Interviewer: This site on a glutaredoxin family protein from Cyanophyceae mixes aromatic rings with charges of both signs. How does a nanobody cover the rings while satisfying the charges?

The target sequence is: MKQIIFYTKPGCHLCEGLAEKLAQVTQVEFQLEMRDITTNPQWFTRYQYEIPVLCLLENGQEKELPRFPPRMAVAKLEEKLAGYLA

The starting nanobody is: QVQLVESGGGLVQAGGSLRLSCVVSGSISRRPVMGWYRQAPGKQRELVAAIAIDGDTAYVDSVKGRFTISKDNAKKTVYLQMNSLKPEDTADYFCNLYIGRRGSLDVWGQGTQVTVSS

This is the structural model for those sequences.
């Protein structure tokens, strides 16, 4: 099963929206690891102005996925995830 | 030309307090993350605290609850309040200004020494 890392923080409205859409994904299987950047200053420095950020974790390496537009429909999100995780 | 000048280091006894200051000069066109790093002799430099332009902060566990990063925008200054100091906090402390990705800017001050005696 593929692992996705989700960099986020409390109060990030765009992060909450993406999380809600990811919870509706049923056609693609993956594990989601949520990372609160306020708990780690290296994540904070790297992602504070970029969140939400999704990374695919493979073989101990993180590959940042392209950004998803905030208004993208869940069906389209699923289609793109299927491609990225293949 | 962004420059950082640290001050406030010195010798202090364990349990004491110090406040470090980092004065920023020059113009910044993008949103930085500012931070305090430290480096003890023979060790790698480590990020201990960071602050974003909107005031959000992050800390490493070893300083959480003892150190506070803050800023004063009017004075263009970032502070590190260090309380309950321990001998293991002895290090050179460096202010850093970081603008990542396409606008890469990674500016360092010259450092200020903190020595915590038992």

Designer: All the structures and effects here are model predictions, untested by experiment. Numbering runs sequentially along each chain, without an antibody scheme. Initially, the binder's Val33, Ala50, Ala52 and Ala58 surround target Phe44, while its Arg31, Pro32 and Ile53 meet target Tyr49. Binder Asp56 pairs with target Lys9, and binder Arg101 with target Glu50 and Glu64. This design is the baseline until a candidate outranks it.

Interviewer: Every substitution is in the binder. What about aspartate 54 to glutamate, tyrosine 98 to tryptophan and arginine 101 to tyrosine?

Designer: They are expected to reduce affinity sharply. Tyrosine cannot reproduce Arg101's salt bridges from CDR3, and tryptophan adds bulk at target Thr45. The candidate has no reliable placement, so its contacts are unknown and any reason is an inference.

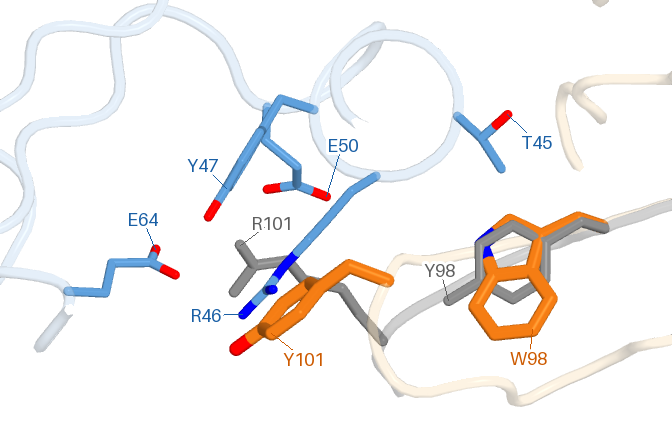
Tyr101 and Trp98 overlaid on the baseline pose near target Thr45, Glu50 and Glu64, with old side chains gray, new ones orange and target residues blue. Each close-up shows one of several predicted models, with close polar atoms joined by dashes; the discussion ignores those that don't recur across predictions.

Interviewer: Arginine 31 to lysine, with alanine 52 to glycine?

Designer: Expect a large reduction in affinity. Lysine lacks the flat guanidinium group that may suit target Tyr49, and glycine removes a methyl touching target Phe44, Gln48 and Tyr49. The binding arrangement becomes uncertain.

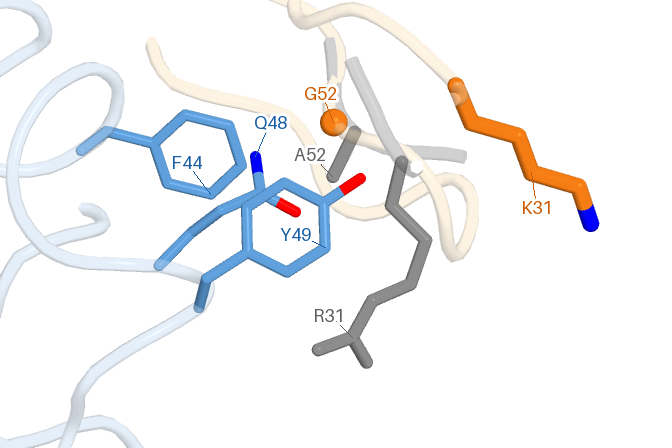
Gly52 and Lys31 beside target Phe44, Gln48 and Tyr49.

Interviewer: Arginine 31 to lysine again, with isoleucine 53 to leucine and arginine 101 to glycine?

Designer: This is expected to reduce affinity. Leucine reshapes a CDR2 contact with target Tyr49, and glycine removes the charge facing the target glutamates. With the docking unresolved, either could matter, as could the lysine.

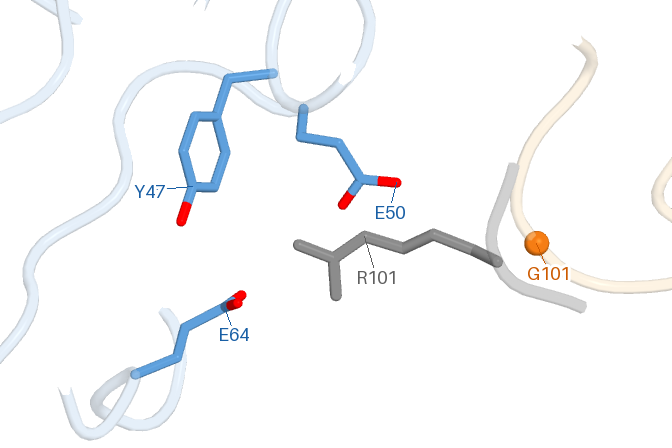
Gly101 with target Tyr47, Glu50 and Glu64.

Interviewer: Arginine 31 to tyrosine, proline 32 to methionine and alanine 50 to isoleucine?

Designer: Affinity is expected to fall steeply. No dependable geometry emerges, but isoleucine may crowd target Phe44 where alanine fits, while the other substitutions alter the CDR1 stretch holding target Tyr49.

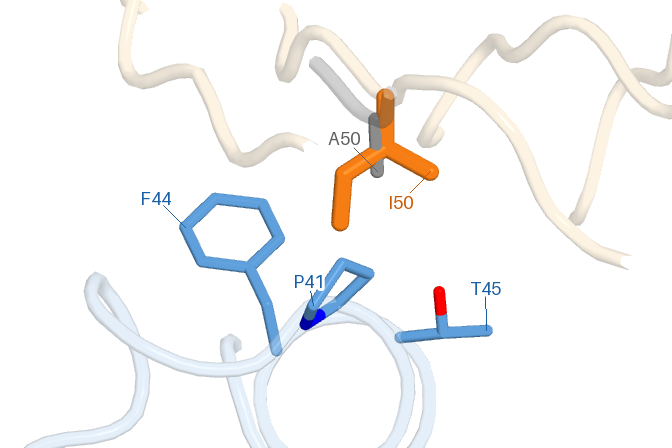
Ile50 near target Pro41, Phe44 and Thr45.

Interviewer: Proline 32 to glycine, aspartate 54 to arginine and alanine 58 to glycine?

Designer: The expected effect is much lower affinity. Ala58 loses the methyl resting against target Thr38, Pro41 and Phe44, and arginine brings positive charge near target Lys9. Glycines may also loosen the loops, though the resulting complex is unclear.

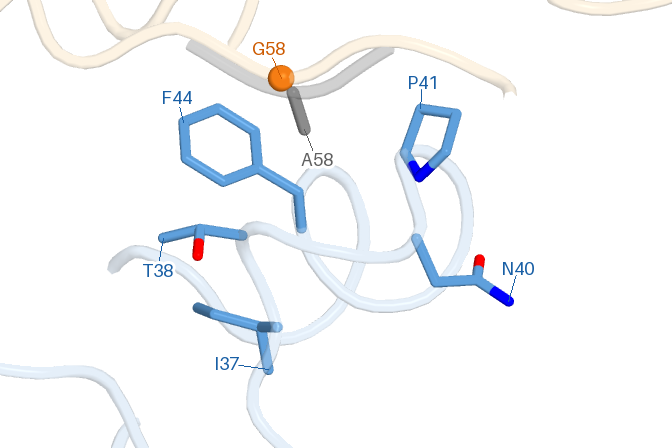
Gly58 superimposed on the baseline pose near target Thr38, Pro41 and Phe44.

Interviewer: Arginine 31 to leucine, proline 32 to glycine and aspartate 54 to valine?

Designer: Together they are expected to reduce affinity greatly, and the model cannot place the candidate. Asp54 only grazes target Lys9 and Gln48, but valine is a poor chemical partner for either. CDR1 also gives up proline's rigidity.

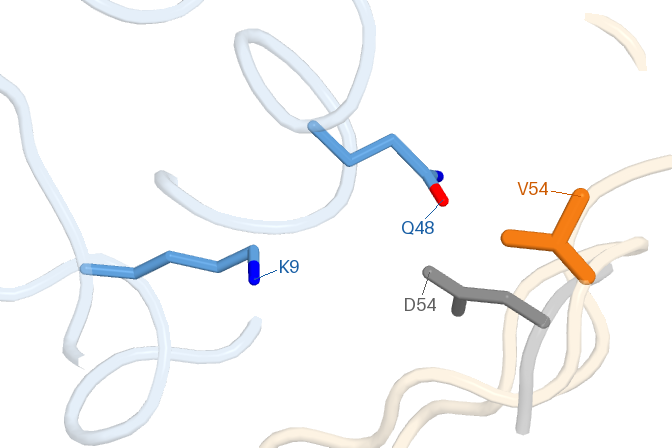
Val54 with target Lys9 and Gln48.

Interviewer: Valine 33 to isoleucine, isoleucine 51 to arginine and arginine 101 to lysine?

Designer: Weaker affinity is expected, with no trustworthy orientation. Val33 nestles among target Phe44, Thr45 and Tyr49, where extra bulk may not fit. Ile51 hardly reaches the target, so arginine there might instead disturb the nanobody's fold.

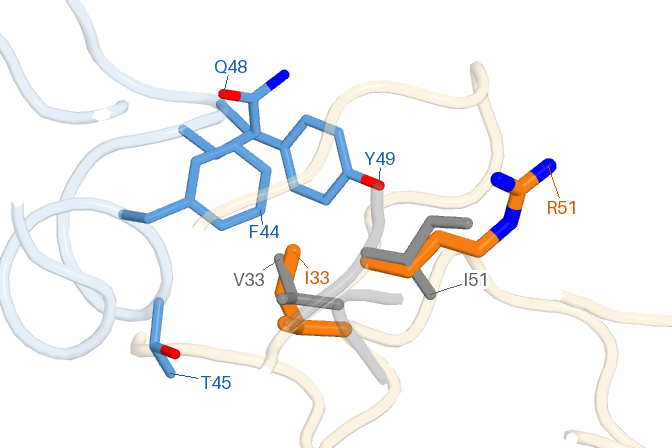
Ile33 and Arg51 near target Phe44, Thr45 and Tyr49.

Interviewer: Threonine 57 to glycine, with tyrosine 98 to arginine?

Designer: The pair is expected to reduce affinity. Thr57 merely brushes target Thr38 and Phe44, whereas Tyr98 rests on target Thr45. A flexible, charged chain may cover that surface poorly, but the new contacts are unresolved.

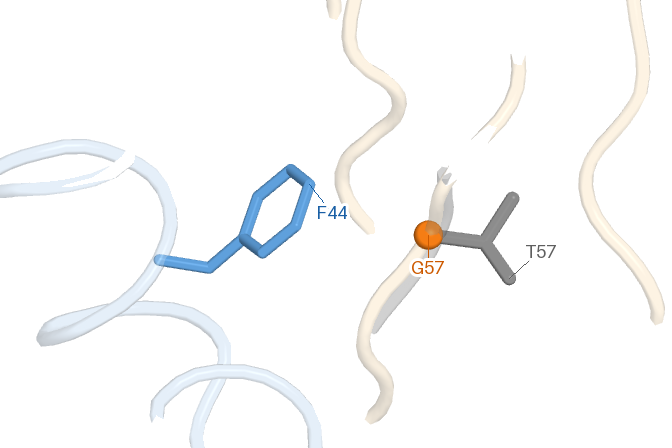
Gly57 beside target Phe44.

Interviewer: Threonine 57 to alanine, with tyrosine 98 to tryptophan?

Designer: Again, affinity is expected to drop. Alanine trims a marginal contact, and tryptophan's larger ring may fit target Thr45 less well than tyrosine's. No convincing complex is available to check this.

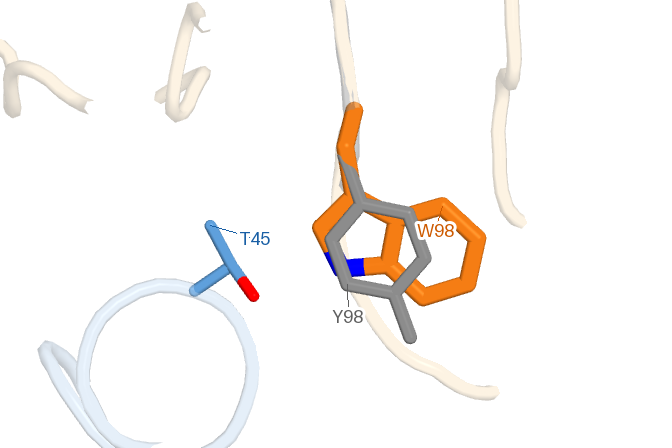
Trp98 with target Thr45.

Interviewer: Arginine 31 to valine, isoleucine 53 to tryptophan and arginine 101 to tyrosine?

Designer: A major loss of affinity is expected. Both side chains against target Tyr49 change size, and the charge serving target Glu50 and Glu64 disappears. Where this candidate sits is uncertain.

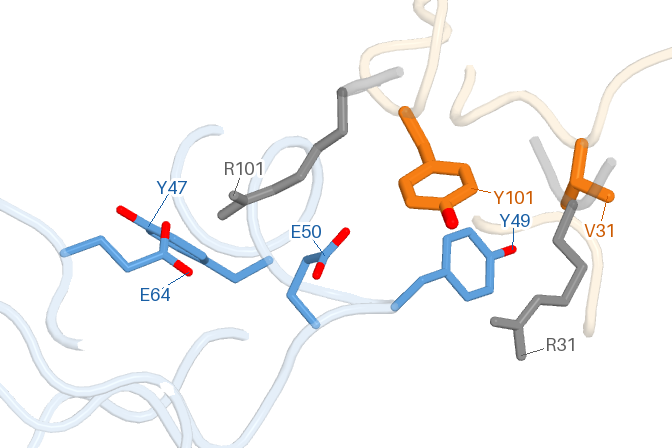
Tyr101 and Val31 with target Tyr49, Glu50 and Glu64.

Interviewer: Arginine 31 to isoleucine, aspartate 56 to asparagine and tyrosine 59 to histidine?

Designer: These are expected to reduce affinity substantially, leaving the fit undetermined. Neutral asparagine cannot keep the salt bridge to target Lys9. Tyr59 only skims the target, but Arg31's contact with target Tyr49 is also at stake.

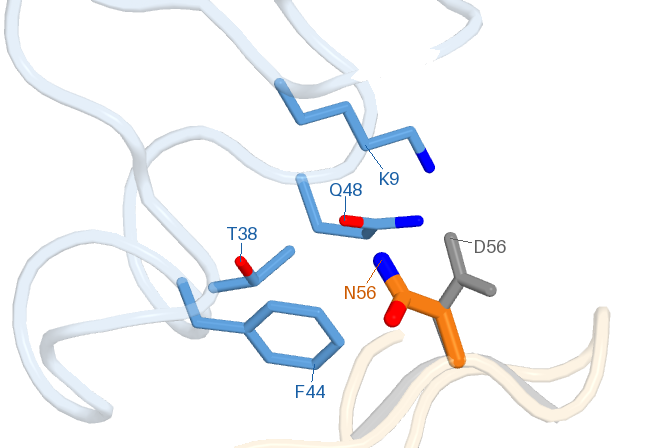
Asn56 overlaid on the baseline pose near target Lys9, Phe44 and Gln48.

Interviewer: Arginine 30 to serine, aspartate 56 to glutamate and threonine 57 to alanine?

Designer: This candidate is expected to enhance affinity and becomes the baseline. Glu56 keeps the Lys9 salt bridge and Phe44 contact, now also lying against Lys9 and hydrogen bonding to target Gln48. Its extra reach plausibly helps, though it is not tested alone. Position 30 makes no lasting contact either way, and position 57 stays marginal.

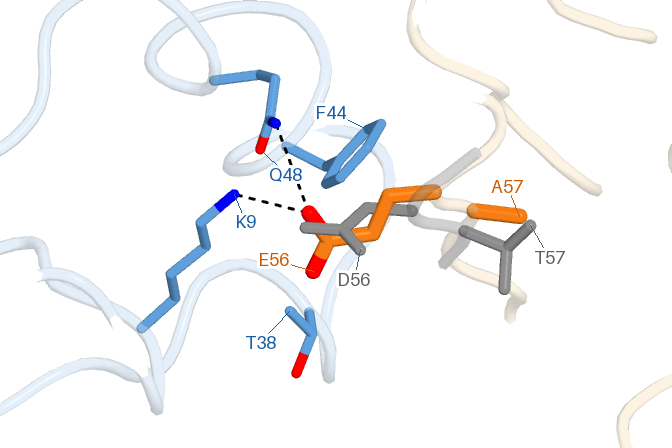
Glu56 and Ala57 with target Lys9, Thr38, Phe44 and Gln48.

Interviewer: From there, aspartate 54 to glycine, tyrosine 59 to tryptophan and arginine 101 to threonine?

Designer: Affinity is expected to be far lower. Positions 54 and 59 are peripheral, while short, neutral threonine cannot bridge the target glutamates. That is a plausible cause, unconfirmed because the docking is ambiguous.

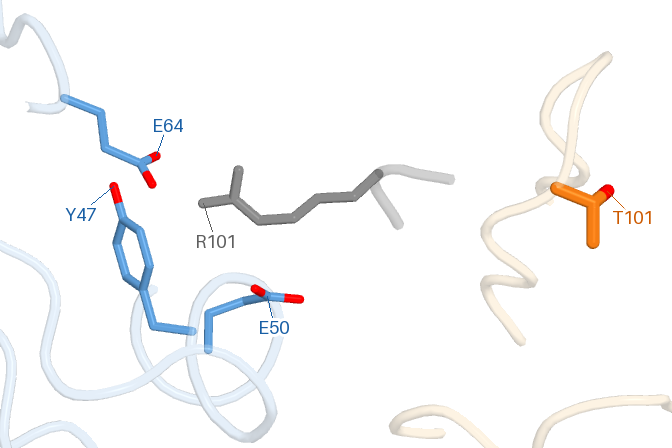
Thr101 laid onto the baseline pose near target Tyr47, Glu50 and Glu64.

Interviewer: Alanine 52 to valine, tyrosine 98 to asparagine and arginine 101 to tyrosine?

Designer: They are expected to reduce affinity heavily, and no placement is credible. Valine may crowd target Phe44, asparagine offers target Thr45 less surface, and tyrosine forfeits the salt bridges.

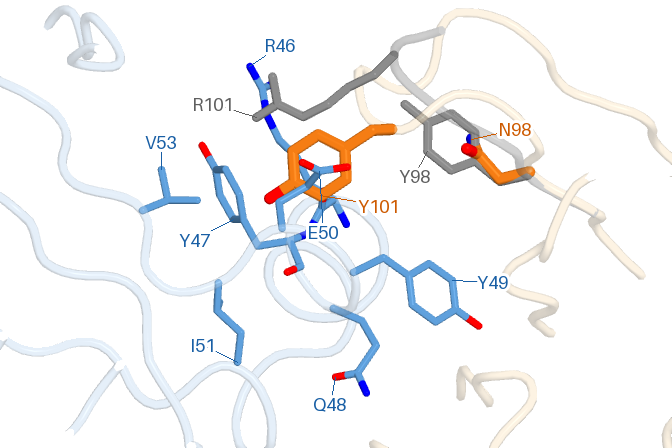
Tyr101 and Asn98 superimposed on the baseline pose near target Arg46, Tyr49 and Glu50.

Interviewer: Proline 32 to alanine, isoleucine 53 to threonine and glycine 100 to arginine?

Designer: Enhanced affinity is expected, so all three enter the baseline. Thr53 keeps the backbone hydrogen bond to target Tyr49 and trades nonpolar contact for further hydrogen bonding. Where glycine had no stable contact, Arg100 touches target Glu50, pairs with Glu64 and hydrogen bonds to the backbone of target Arg46, despite their like charges.

Ala32 loses proline's backbone bond to Tyr49, but binder Arg31 now bonds to Tyr49's backbone and pairs with Glu50. Binder Ala52 leaves Tyr49, and Arg101 releases Glu50. The richer polar network probably outweighs these losses, with no single substitution earning the credit.

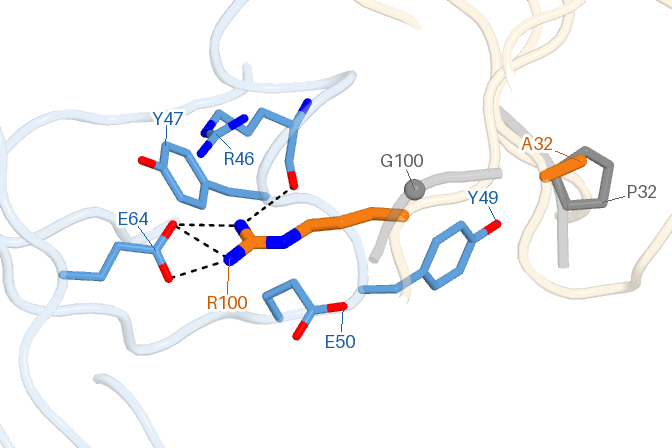
Arg100 and Ala32 with target Arg46, Tyr49, Glu50 and Glu64.

Interviewer: Isoleucine 99 to valine, with serine 104 to arginine?

Designer: These are expected to enhance affinity, and both are carried forward. Neither CDR3 position makes persistent contact with the target, before or after. Binder Arg101 regains target Glu50 as Arg31 lets go, perhaps through a shift in the loop, but the contacts do not really explain the gain.

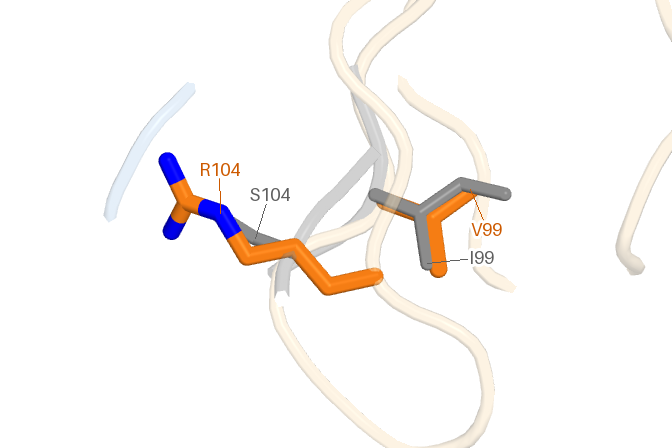
Val99 and Arg104, with no target residue near enough to draw.

Interviewer: Valine 33 to threonine, tyrosine 98 to asparagine and arginine 101 to lysine?

Designer: A large reduction in affinity is expected. Thr33 keeps target Phe44 and Thr45 but loses Tyr49, Asn98 scarcely reaches Thr45, and Lys101 holds Glu50 without Glu64. Binder Glu56 loses its Gln48 bond, and Arg100 leaves both glutamates. Arg31 regains Glu50 and Ala32 forms a backbone bond to Tyr49, apparently too little compensation.

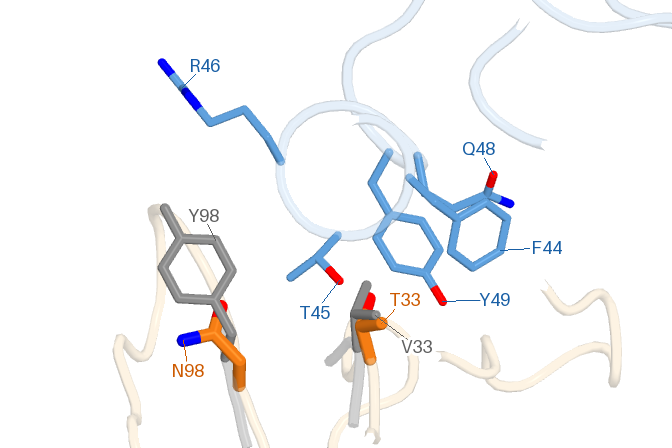
Thr33 and Asn98 near target Phe44, Thr45 and Tyr49.

Interviewer: Threonine 53 to alanine, alanine 58 to leucine and arginine 100 to isoleucine?

Designer: This is expected to reduce affinity severely. Alanine removes a hydroxyl beside target Tyr49, leucine may overfill the space by target Pro41 and Phe44, and isoleucine cannot pair with Glu64. The complex is too uncertain to separate them.

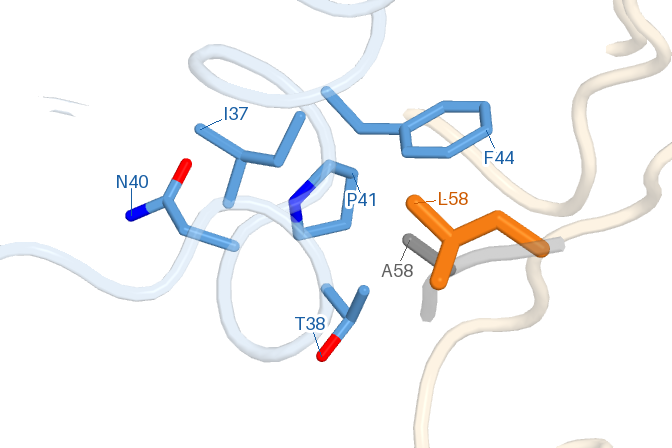
Leu58 near target Thr38, Pro41 and Phe44.

Interviewer: Which design comes out best overall?

Designer: The baseline carrying Ser30, Ala32, Thr53, Glu56, Ala57, Val99, Arg100 and Arg104. Its predicted affinity is far better than the starting design's, with moderate confidence in the interface.

Its sequence is: QVQLVESGGGLVQAGGSLRLSCVVSGSISSRAVMGWYRQAPGKQRELVAAIATDGEAAYVDSVKGRFTISKDNAKKTVYLQMNSLKPEDTADYFCNLYVRRRGRLDVWGQGTQVTVSS

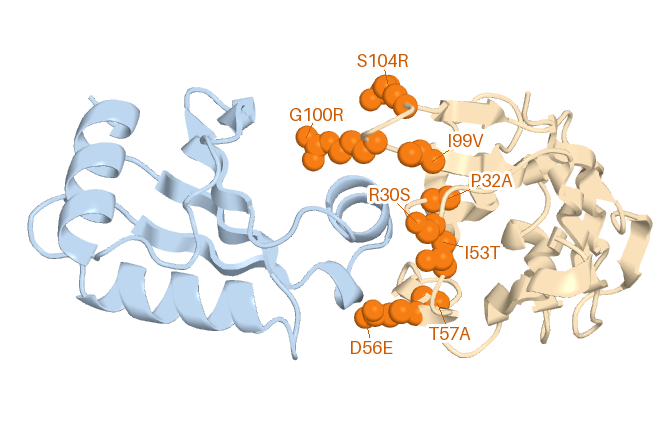
The final complex, with the target pale blue, the binder pale orange and side chains that differ from the start as orange spheres.

Interviewer: So what does this target want from a binder?

Designer: The predictions favor compact nonpolar side chains around target Phe44: Val33, Ala50, Ala52 and Ala58, with framework Leu47 and Val60 covering target Pro41, and Tyr98 on target Thr45. They favor hydrogen bonding from Arg31 and Thr53 to target Tyr49, glutamate at 56 for target Lys9 and Gln48, and arginines at 100 and 101 for target Glu50 and Glu64.

They disfavor enlarging or stripping those small side chains, neutralizing position 56, and replacing Arg31, Tyr98 or the arginines at 100 and 101. Because the substitutions always come in groups, each preference remains an inference.